The target is a DUF892 family protein from a Bacteroidales bacterium.

Target sequence: MTTITTLADLFNSEFKNLYALEKECTEIFEAVQSVIEDADIKLIAVELTKDASTQLELLQEALRSKEINPGNTTDSVAQEMIENLKEISSQKIPQEVKDEGILGSFNRLNYYRMACYENAYELAKKLEYDDLINLLYYDLEA

Starting minibinder sequence: LVKQLLKQIYRNLTFRYLDPVGDTPEARELERQADEVMRRYKAGEISAIEALKEMAELSERAERALARAEAARQ

Predicted starting complex, target first:
């Protein structure tokens, strides 16, 4: 259990969590592409994979440059969502139902990713970590 | 989902790929085309999934443009 007593501590915890999240998201978004038959849902999986993998690379470099060791950080909320996605992907059910279930899991995971980025972005702004703003910014307006 | 992903791809296209390329005719044209896709989507002229398809293609072109620019600097 990490003791968090400052905003910088909280940011470091959230930043390490983003790394763990993107590592697992990149893996699952890529792995399920072969399970999907709907062309539009497959395109969504491909683009999610690209977005997550791009962010993972940038997070890895940012962690290295600031000499932050992510250690064994995990995101238990994301892991449960990923397990649910794996479960529906493996079920022997009509393909249309499976594809739609996968799409629903993408929706939940991607909005979770965006929420994590929003929290980290707002903390980075408060801490005046200007070099991280572009890495963390996503347009979340409706 | 698709609307948010469209914005995510647009961000990658502009901030991740085209900004590092710099001010070139190719980068300006790719940015213009990406802005036009967003305009058409916001005006209701194309669906979100149609916009996603177009933006994904532009993003690939921008990524390749960055790769060429980085290779030329080495």
């Amino acid at each position: 259990m990490t003791t968090i007593t400052t905003l910088a501590d909280l940011f470091n915890s959230e930043f390490k969590n983003l790394y763990a999240l993107e590592k697992e998201c990149t893996e699952i978004f890529e792995a399920v592409q072969s399970v999907i038959e709907d062309a539009d849902i497959k395109l969504i999986a491909v683009e999610l994979t690209k977005d997550a993998s791009t962010q993972l690379e940038l997070l890895q470099e940012a962690l290295r440059s600031k000499e932050i060791n992510p250690g064994n950080t995990t995101d238990s909320v994301a892991q449960e969502m990923i397990e649910n996605l794996k479960e529906i992907s493996s079920q022997k059910i009509p393909q249309e139902v499976k594809d739609e279930g996968i799409l629903g899991s993408f929706n939940r995971l991607n909005y979770y990713r965006m929420a994590c980025y929003e929290n980290a972005y707002e903390l980075a702004k408060k801490l005046e970590y200007d070099d991280l703003i572009n890495l963390l910014y996503y347009d979340l307006e409706a | 989902l698709v609307k948010q992903l469209l914005k995510q791809i647009y961000r990658n296209l502009t901030f991740r790929y085209l900004d590092p390329v710099g001010d070139t005719p190719e980068a300006r044209e790719l940015e213009r085309q990406a802005d036009e896709v967003m305009r058409r989507y916001k005006a209701g002229e194309i669906s979100a999934i149609e916009a996603l398809k177009e933006m994904a293609e532009l993003s690939e072109r921008a990524e390749r443009a960055l790769a060429r620019a980085e290779a030329a600097r080495q």

All structures and binding outcomes here are computed predictions, not laboratory measurements.

The first step mutates the binder from L to M at position 1, L to D at position 52 and A to L at position 56. The original residues touch target F106, N107 and N110, target L43, and target E47, respectively. Binding-wise, the variant is predicted to be severely impaired. It cannot be placed reliably on the target, and no single mutation can be blamed. The starting design remains the incumbent, the best so far and the basis for the next step.

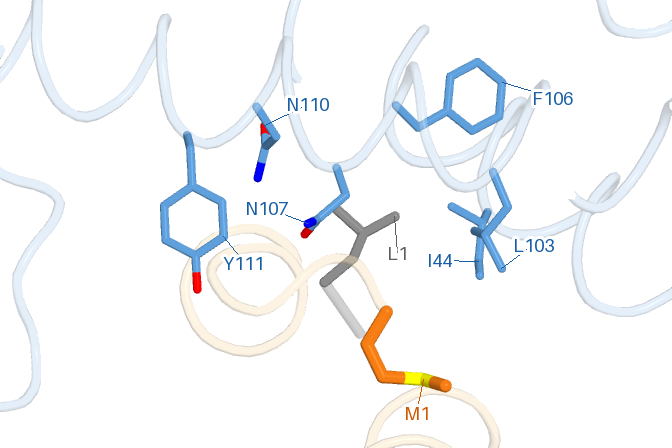
L to M at position 1 near target F106, N107 and N110, with the old side chain gray, the new one orange and target residues blue. These views use one predicted model apiece and draw its polar contacts as dashes; the text counts only contacts that most of the models share.

Step 2 is Q to R at position 8, in the binder's first helix, where Q8 hydrogen-bonds to target D51 and N110 and touches M114 and Y138. When it comes to this mutation, predicted binding stays about where it was, and the incumbent stands. R8 forms a salt bridge with target D51 and a hydrogen bond to Q55, but lies near the positively charged R113. Gains and losses may cancel.

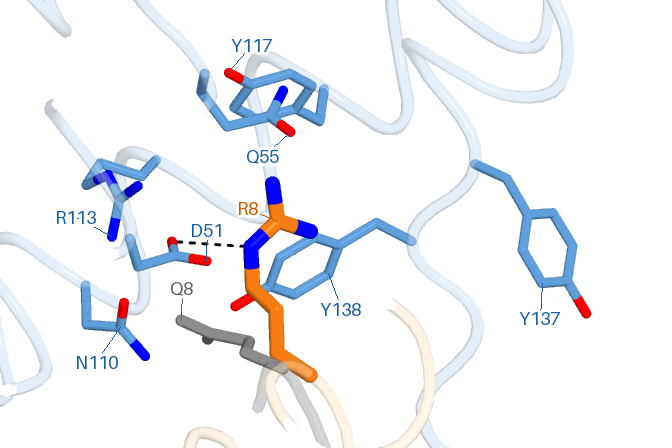
Q to R at position 8, with target D51, Q55 and R113.

Step 3 tries Q to H at position 8, again replacing the link to target D51 and N110. In summary, the prediction is a neutral change, and it is not adopted. H8 keeps a hydrogen bond to target D51 and rests against Q55 and Y138, apparently an adequate substitute.

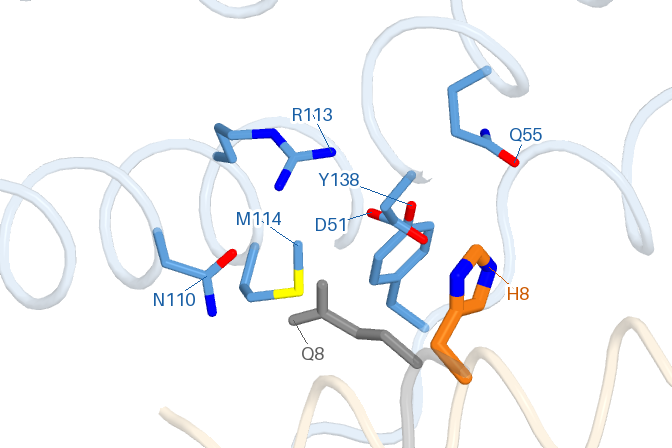
Q to H at position 8, with target D51, Q55 and Y138.

Step 4 combines I to L at position 9, R to K at position 16 and L to S at position 52. Binder I9 touches target E47, R16 reaches T54, Q55, L58 and the N134 backbone, and L52 meets L43. Binding-wise, the variant is modelled as greatly impaired and is dropped. L9 keeps its contact, but K16 loses target N134 and the small, polar S52 has no lasting partner. Either loss could contribute.

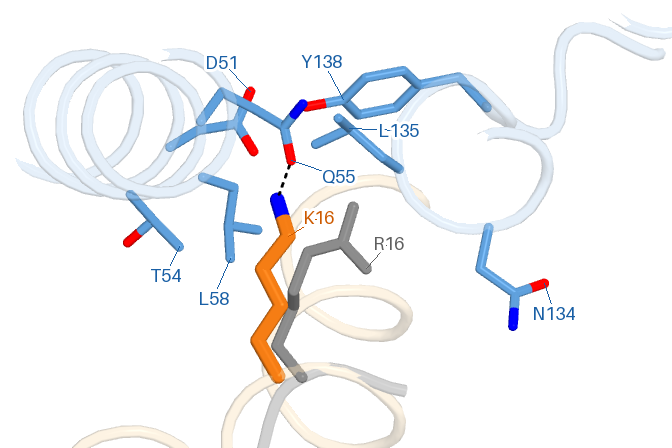
R to K at position 16, with target T54, Q55, L58 and N134.

Step 5 is L to F at position 5, where the binder's leucine nestles against target I44, E47 and L48. With this mutation, predicted binding gets much worse. F5 touches target L48 and D51 but leaves I44 and E47, suggesting that a flat ring fits poorly where a branched aliphatic chain sat.

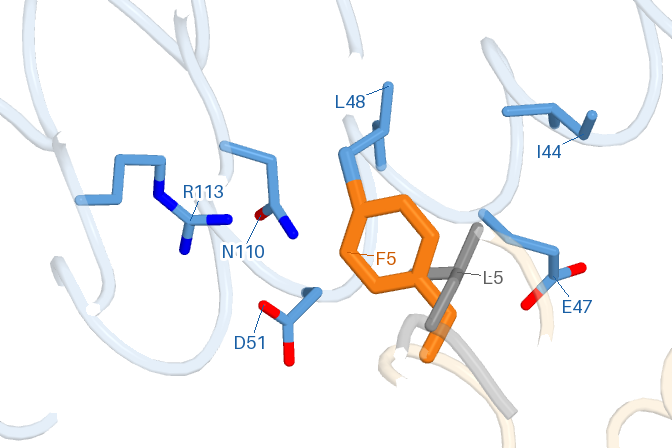
L to F at position 5, with target I44, E47, L48 and D51.

Step 6 makes L to K at position 5, at the same patch of target I44, E47 and L48. The computed result is a major setback. No dependable binding arrangement emerges, probably because a charge is costly against the hydrophobic target I44 and L48, even with E47 nearby.

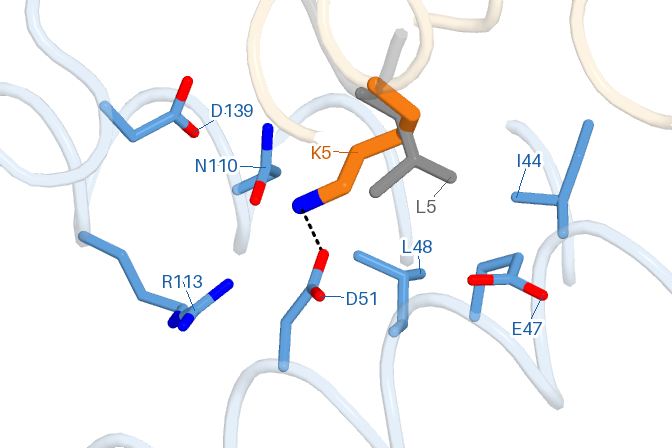
L to K at position 5, with target I44, E47 and L48.

Step 7 introduces Q to H at position 4, Q to Y at position 8 and I to K at position 49. Binder Q4 contacts target M114 and the D139 backbone, Q8 bonds to D51 and N110, and I49 lies against D40 and I44. Predicted binding is heavily impaired. H4 bonds to target N110, Y8 sits against K50 and D51, and K49 pairs with D40 but gives up I44. Lost hydrophobic contact is one possible cause among several.

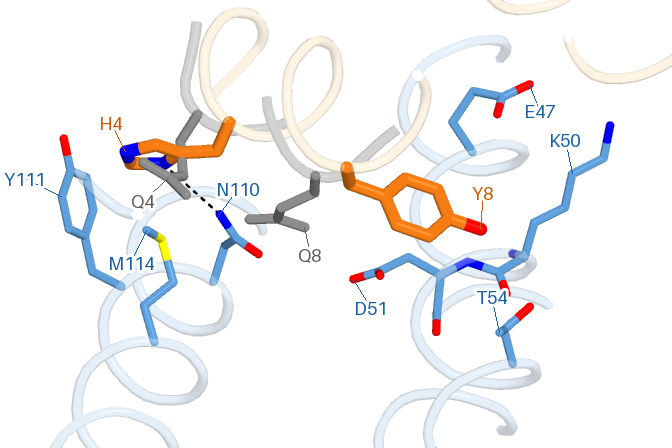
Q to Y at position 8 and Q to H at position 4, with target K50, D51, N110 and M114.

Step 8 brings N to E at position 12, R to Q at position 16 and K to R at position 53. Binder N12 bonds to target D51, R16 spans T54, Q55, L58 and N134, and K53 pairs with D40 beside L43. For this trio, modelled binding gets worse. R53 keeps the salt bridge and adds a bond to the target A39 backbone, whereas E12 and Q16 only graze T54. Those thinned contacts plausibly matter, though neither mutation is isolated.

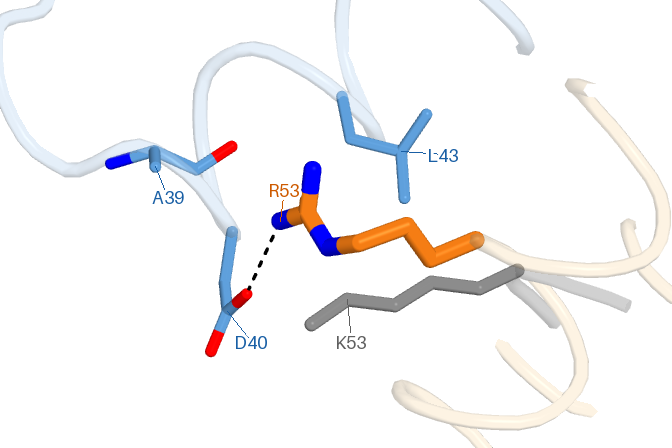
K to R at position 53, with target A39, D40 and L43.

Step 9 applies K to R at position 3, L to D at position 52 and E to L at position 60. The original residues engage the target's A142 backbone, L43 and K50, respectively. In summary, a large setback is predicted. The model finds no trustworthy complex, as in step 1, which also contains D52. That makes the aspartate a suspect without proving it responsible.

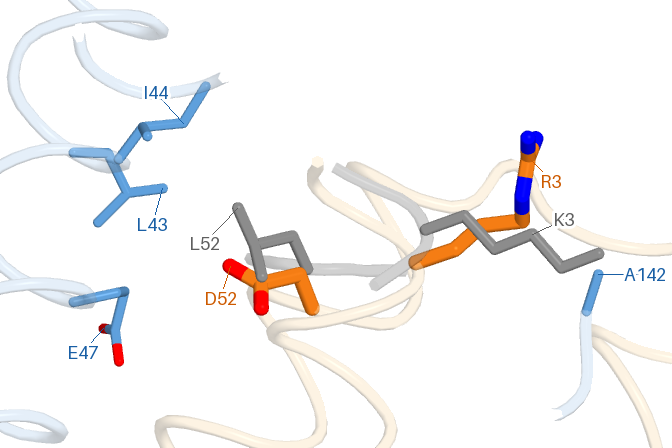
L to D at position 52 and K to R at position 3, with target L43, E47 and A142.

Step 10 tests L to E at position 52 alone, where the binder's third helix meets target L43. Binding-wise, the variant is expected to be sharply impaired. E52 still touches target L43, but puts a carboxylate by a hydrophobic side chain and near the acidic E47. Together with the aspartate and serine variants, this suggests that the position needs a nonpolar residue.

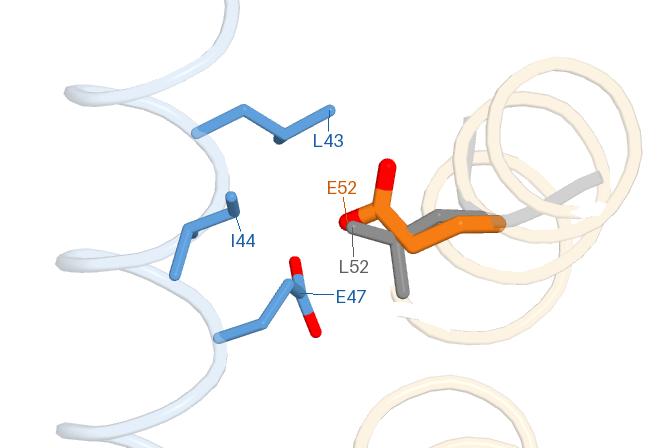
L to E at position 52, with target L43, I44 and E47.

Step 11 is Q to W at position 8, replacing contacts with target D51, N110, M114 and Y138. Here, predicted binding gets worse. W8 still bonds to target D51 and now touches K50, but loses the other partners. The bulky ring may not fit the space that glutamine occupies.

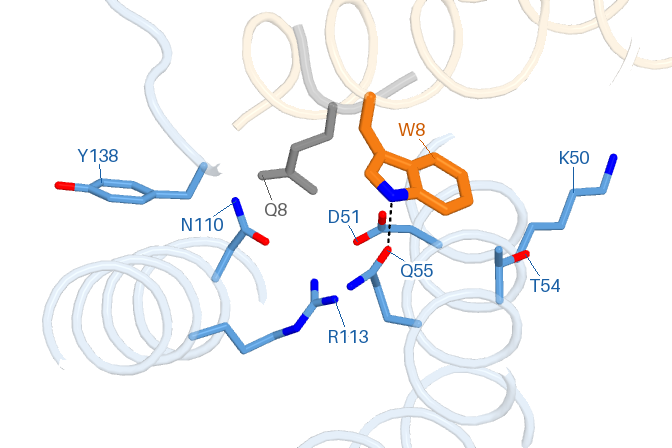
Q to W at position 8, with target K50, D51, N110 and Y138.

Step 12 is L to Y at position 1, where the binder's N-terminal leucine rests against target F106, N107 and N110. The prediction amounts to a severe setback, so the starting design is still the incumbent. No reliable placement is found, leaving no contacts to explain the result; tyrosine may simply be too large.

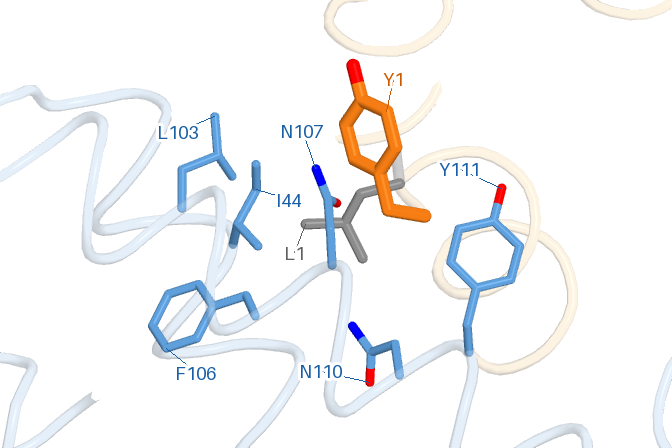
L to Y at position 1, with target F106, N107 and N110.

Step 13 combines K to F at position 7, Q to R at position 8 and I to M at position 49. Binder K7 forms a salt bridge with target D139 and bonds to the D139 and E141 backbone, Q8 bonds to D51 and N110, and I49 touches D40 and I44. Binding-wise, the variant is predicted to be improved, and it becomes the incumbent. F7 lies against target L140 and E141, R8 pairs with D51, and M49 adds L43 to its neighbours, although binder L52 loses that contact. Since R8 alone was neutral, the new nonpolar contacts may be responsible, alone or with the arginine.

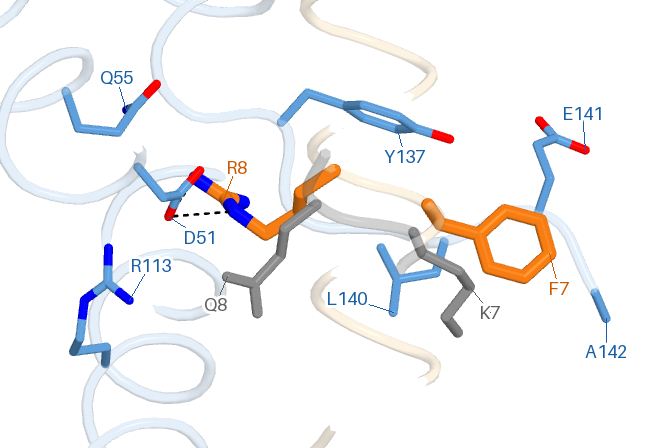
Q to R at position 8 and K to F at position 7, with target D51, R113, L140 and E141.

Step 14 is Q to N at position 4. In the new incumbent, Q4 bonds to target N110 and touches Y111 and L140. With this mutation, predicted binding gets better, and the variant takes over as incumbent. N4 keeps target N110 and L140 and trades Y111 for M114, while binder F7 gains A142 and R8 bonds to the Y137 backbone. The shorter amide may let the helix settle against the target's C-terminal loop.

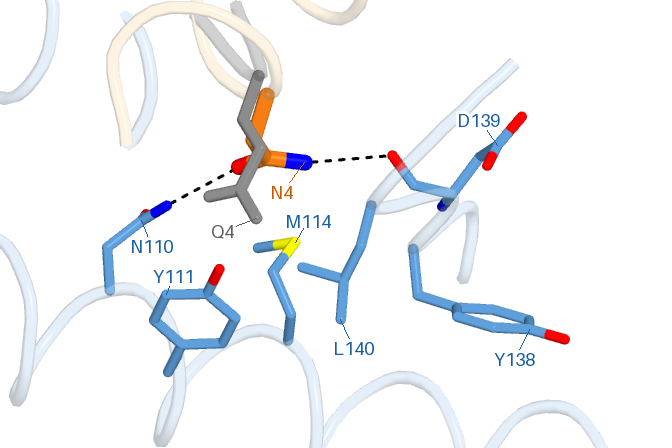
Q to N at position 4, with target N110, Y111, M114 and L140.

Step 15 is E to P at position 60, where the binder's glutamate pairs with target K50 and sits near the similarly charged E47. In summary, the model predicts a setback. P60 makes no persistent contact, and binder R8 loses target M114 and Y137. The missing salt bridge and proline's tendency to disrupt helices are both plausible causes.

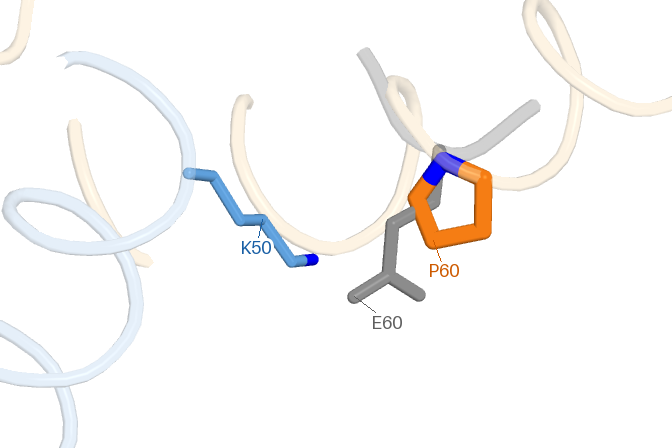
E to P at position 60, with target K50.

Step 16 makes L to M at position 1, N to K at position 4 and R to M at position 8. Binder L1 touches target I44, L48, F106 and N110, N4 bonds to N110, and R8 pairs with D51 and bonds to Y137. Computed binding is strongly impaired. M1 leaves target I44 and L48, K4 swaps the N110 bond for a salt bridge with E141, and M8 touches D51 without neutralizing it. Their separate effects are unresolved.

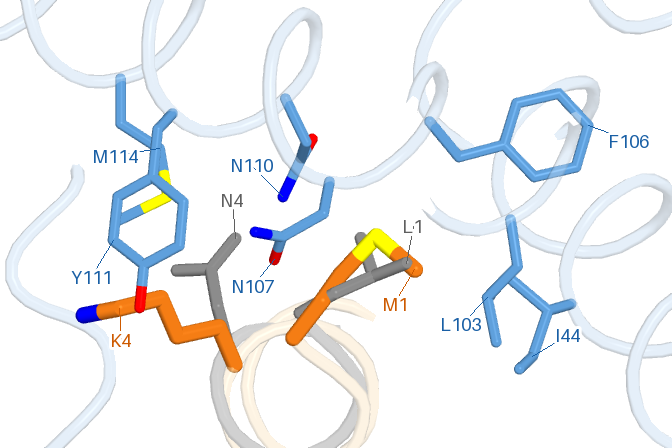
L to M at position 1 and N to K at position 4, with target I44, F106, N110 and M114.

Step 17 is R to K at position 8, where the arginine engages target D51, M114 and the Y137 backbone. When it comes to this mutation, predicted binding gets worse. K8 retains the salt bridge but exchanges target M114 and Y137 for Y138, and binder F7 loses A142. Charge alone seems insufficient; arginine's broader head may bridge this site better.

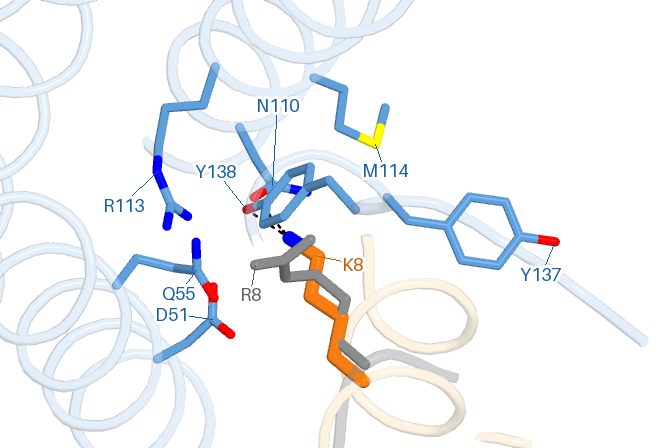
R to K at position 8, with target D51, M114, Y137 and Y138.

Step 18 is L to Y at position 5, where leucine still contacts target I44, E47 and L48. The predicted outcome is a large setback. Y5 bonds to target N110 but abandons I44 and E47, while binder N4 loses N110 and L1 loses I44 and L48. As with phenylalanine, the ring appears to disturb the fit.

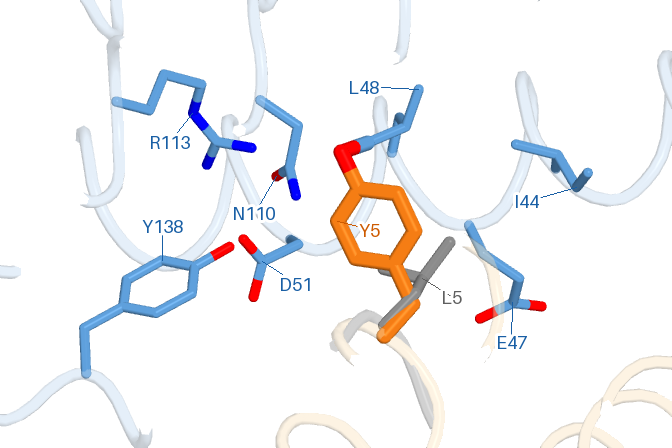
L to Y at position 5, with target I44, E47, L48 and N110.

Step 19 combines K to D at position 3, R to Q at position 8 and M to K at position 49. Binder K3 now pairs with target E141, R8 pairs with D51, and M49 covers D40, L43 and I44. Binding-wise, the variant is predicted to be badly impaired. D3 merely brushes target L140, Q8 bonds to N110 but cannot form a salt bridge, and K49 pairs with D40 while leaving L43 and I44. Lost charge pairing and lost hydrophobic contact may both contribute.

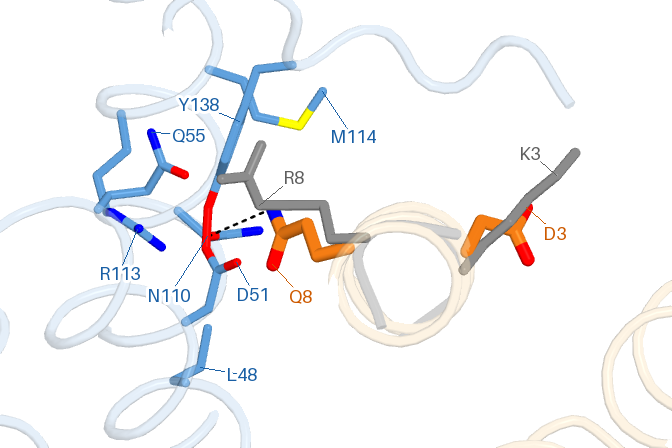
R to Q at position 8 and K to D at position 3, with target D51, N110 and M114.

The best design overall is the incumbent from step 14, carrying Q to N at position 4, K to F at position 7, Q to R at position 8 and I to M at position 49. It is predicted to bind far better than the start, with a confidently modelled interface.

Final sequence: LVKNLLFRIYRNLTFRYLDPVGDTPEARELERQADEVMRRYKAGEISAMEALKEMAELSERAERALARAEAARQ

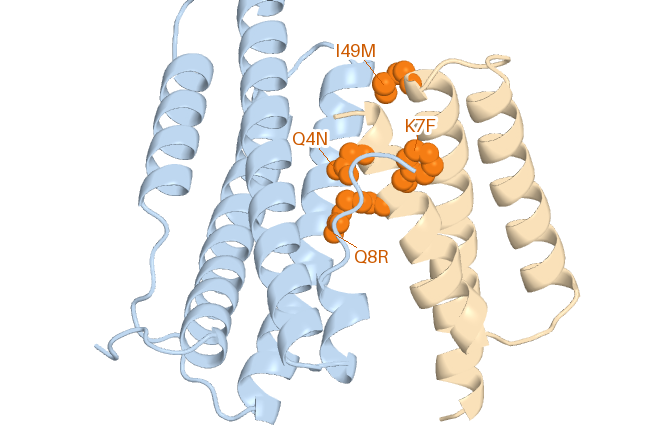
The final complex, with the target pale blue, the binder pale orange and side chains that differ from the start as orange spheres.

The predictions favor a binder that covers the target's hydrophobic L43, I44, L48 and F106 with aliphatic side chains. Leucine at binder positions 1, 5 and 52 has the clearest support, although L52 makes no steady target contact in the final model and may act partly through the binder's fold. Methionine at position 49 and phenylalanine at position 7, beside the target's C-terminal loop, are favored only as part of a combination.

Around these, the predictions favor a short amide at binder position 4 for target N110 and, in the final setting, arginine at position 8 for target D51 and the Y137 backbone. Binder K3, K53 and E60 complement target E141, D40 and K50, while R11 and R16 reach N134 and the T54 and L58 patch, though their individual contributions are less certain. The predictions disfavor tyrosine at position 1, aromatic rings or lysine at 5, tryptophan or lysine at 8, acidic residues at 52 and proline at 60.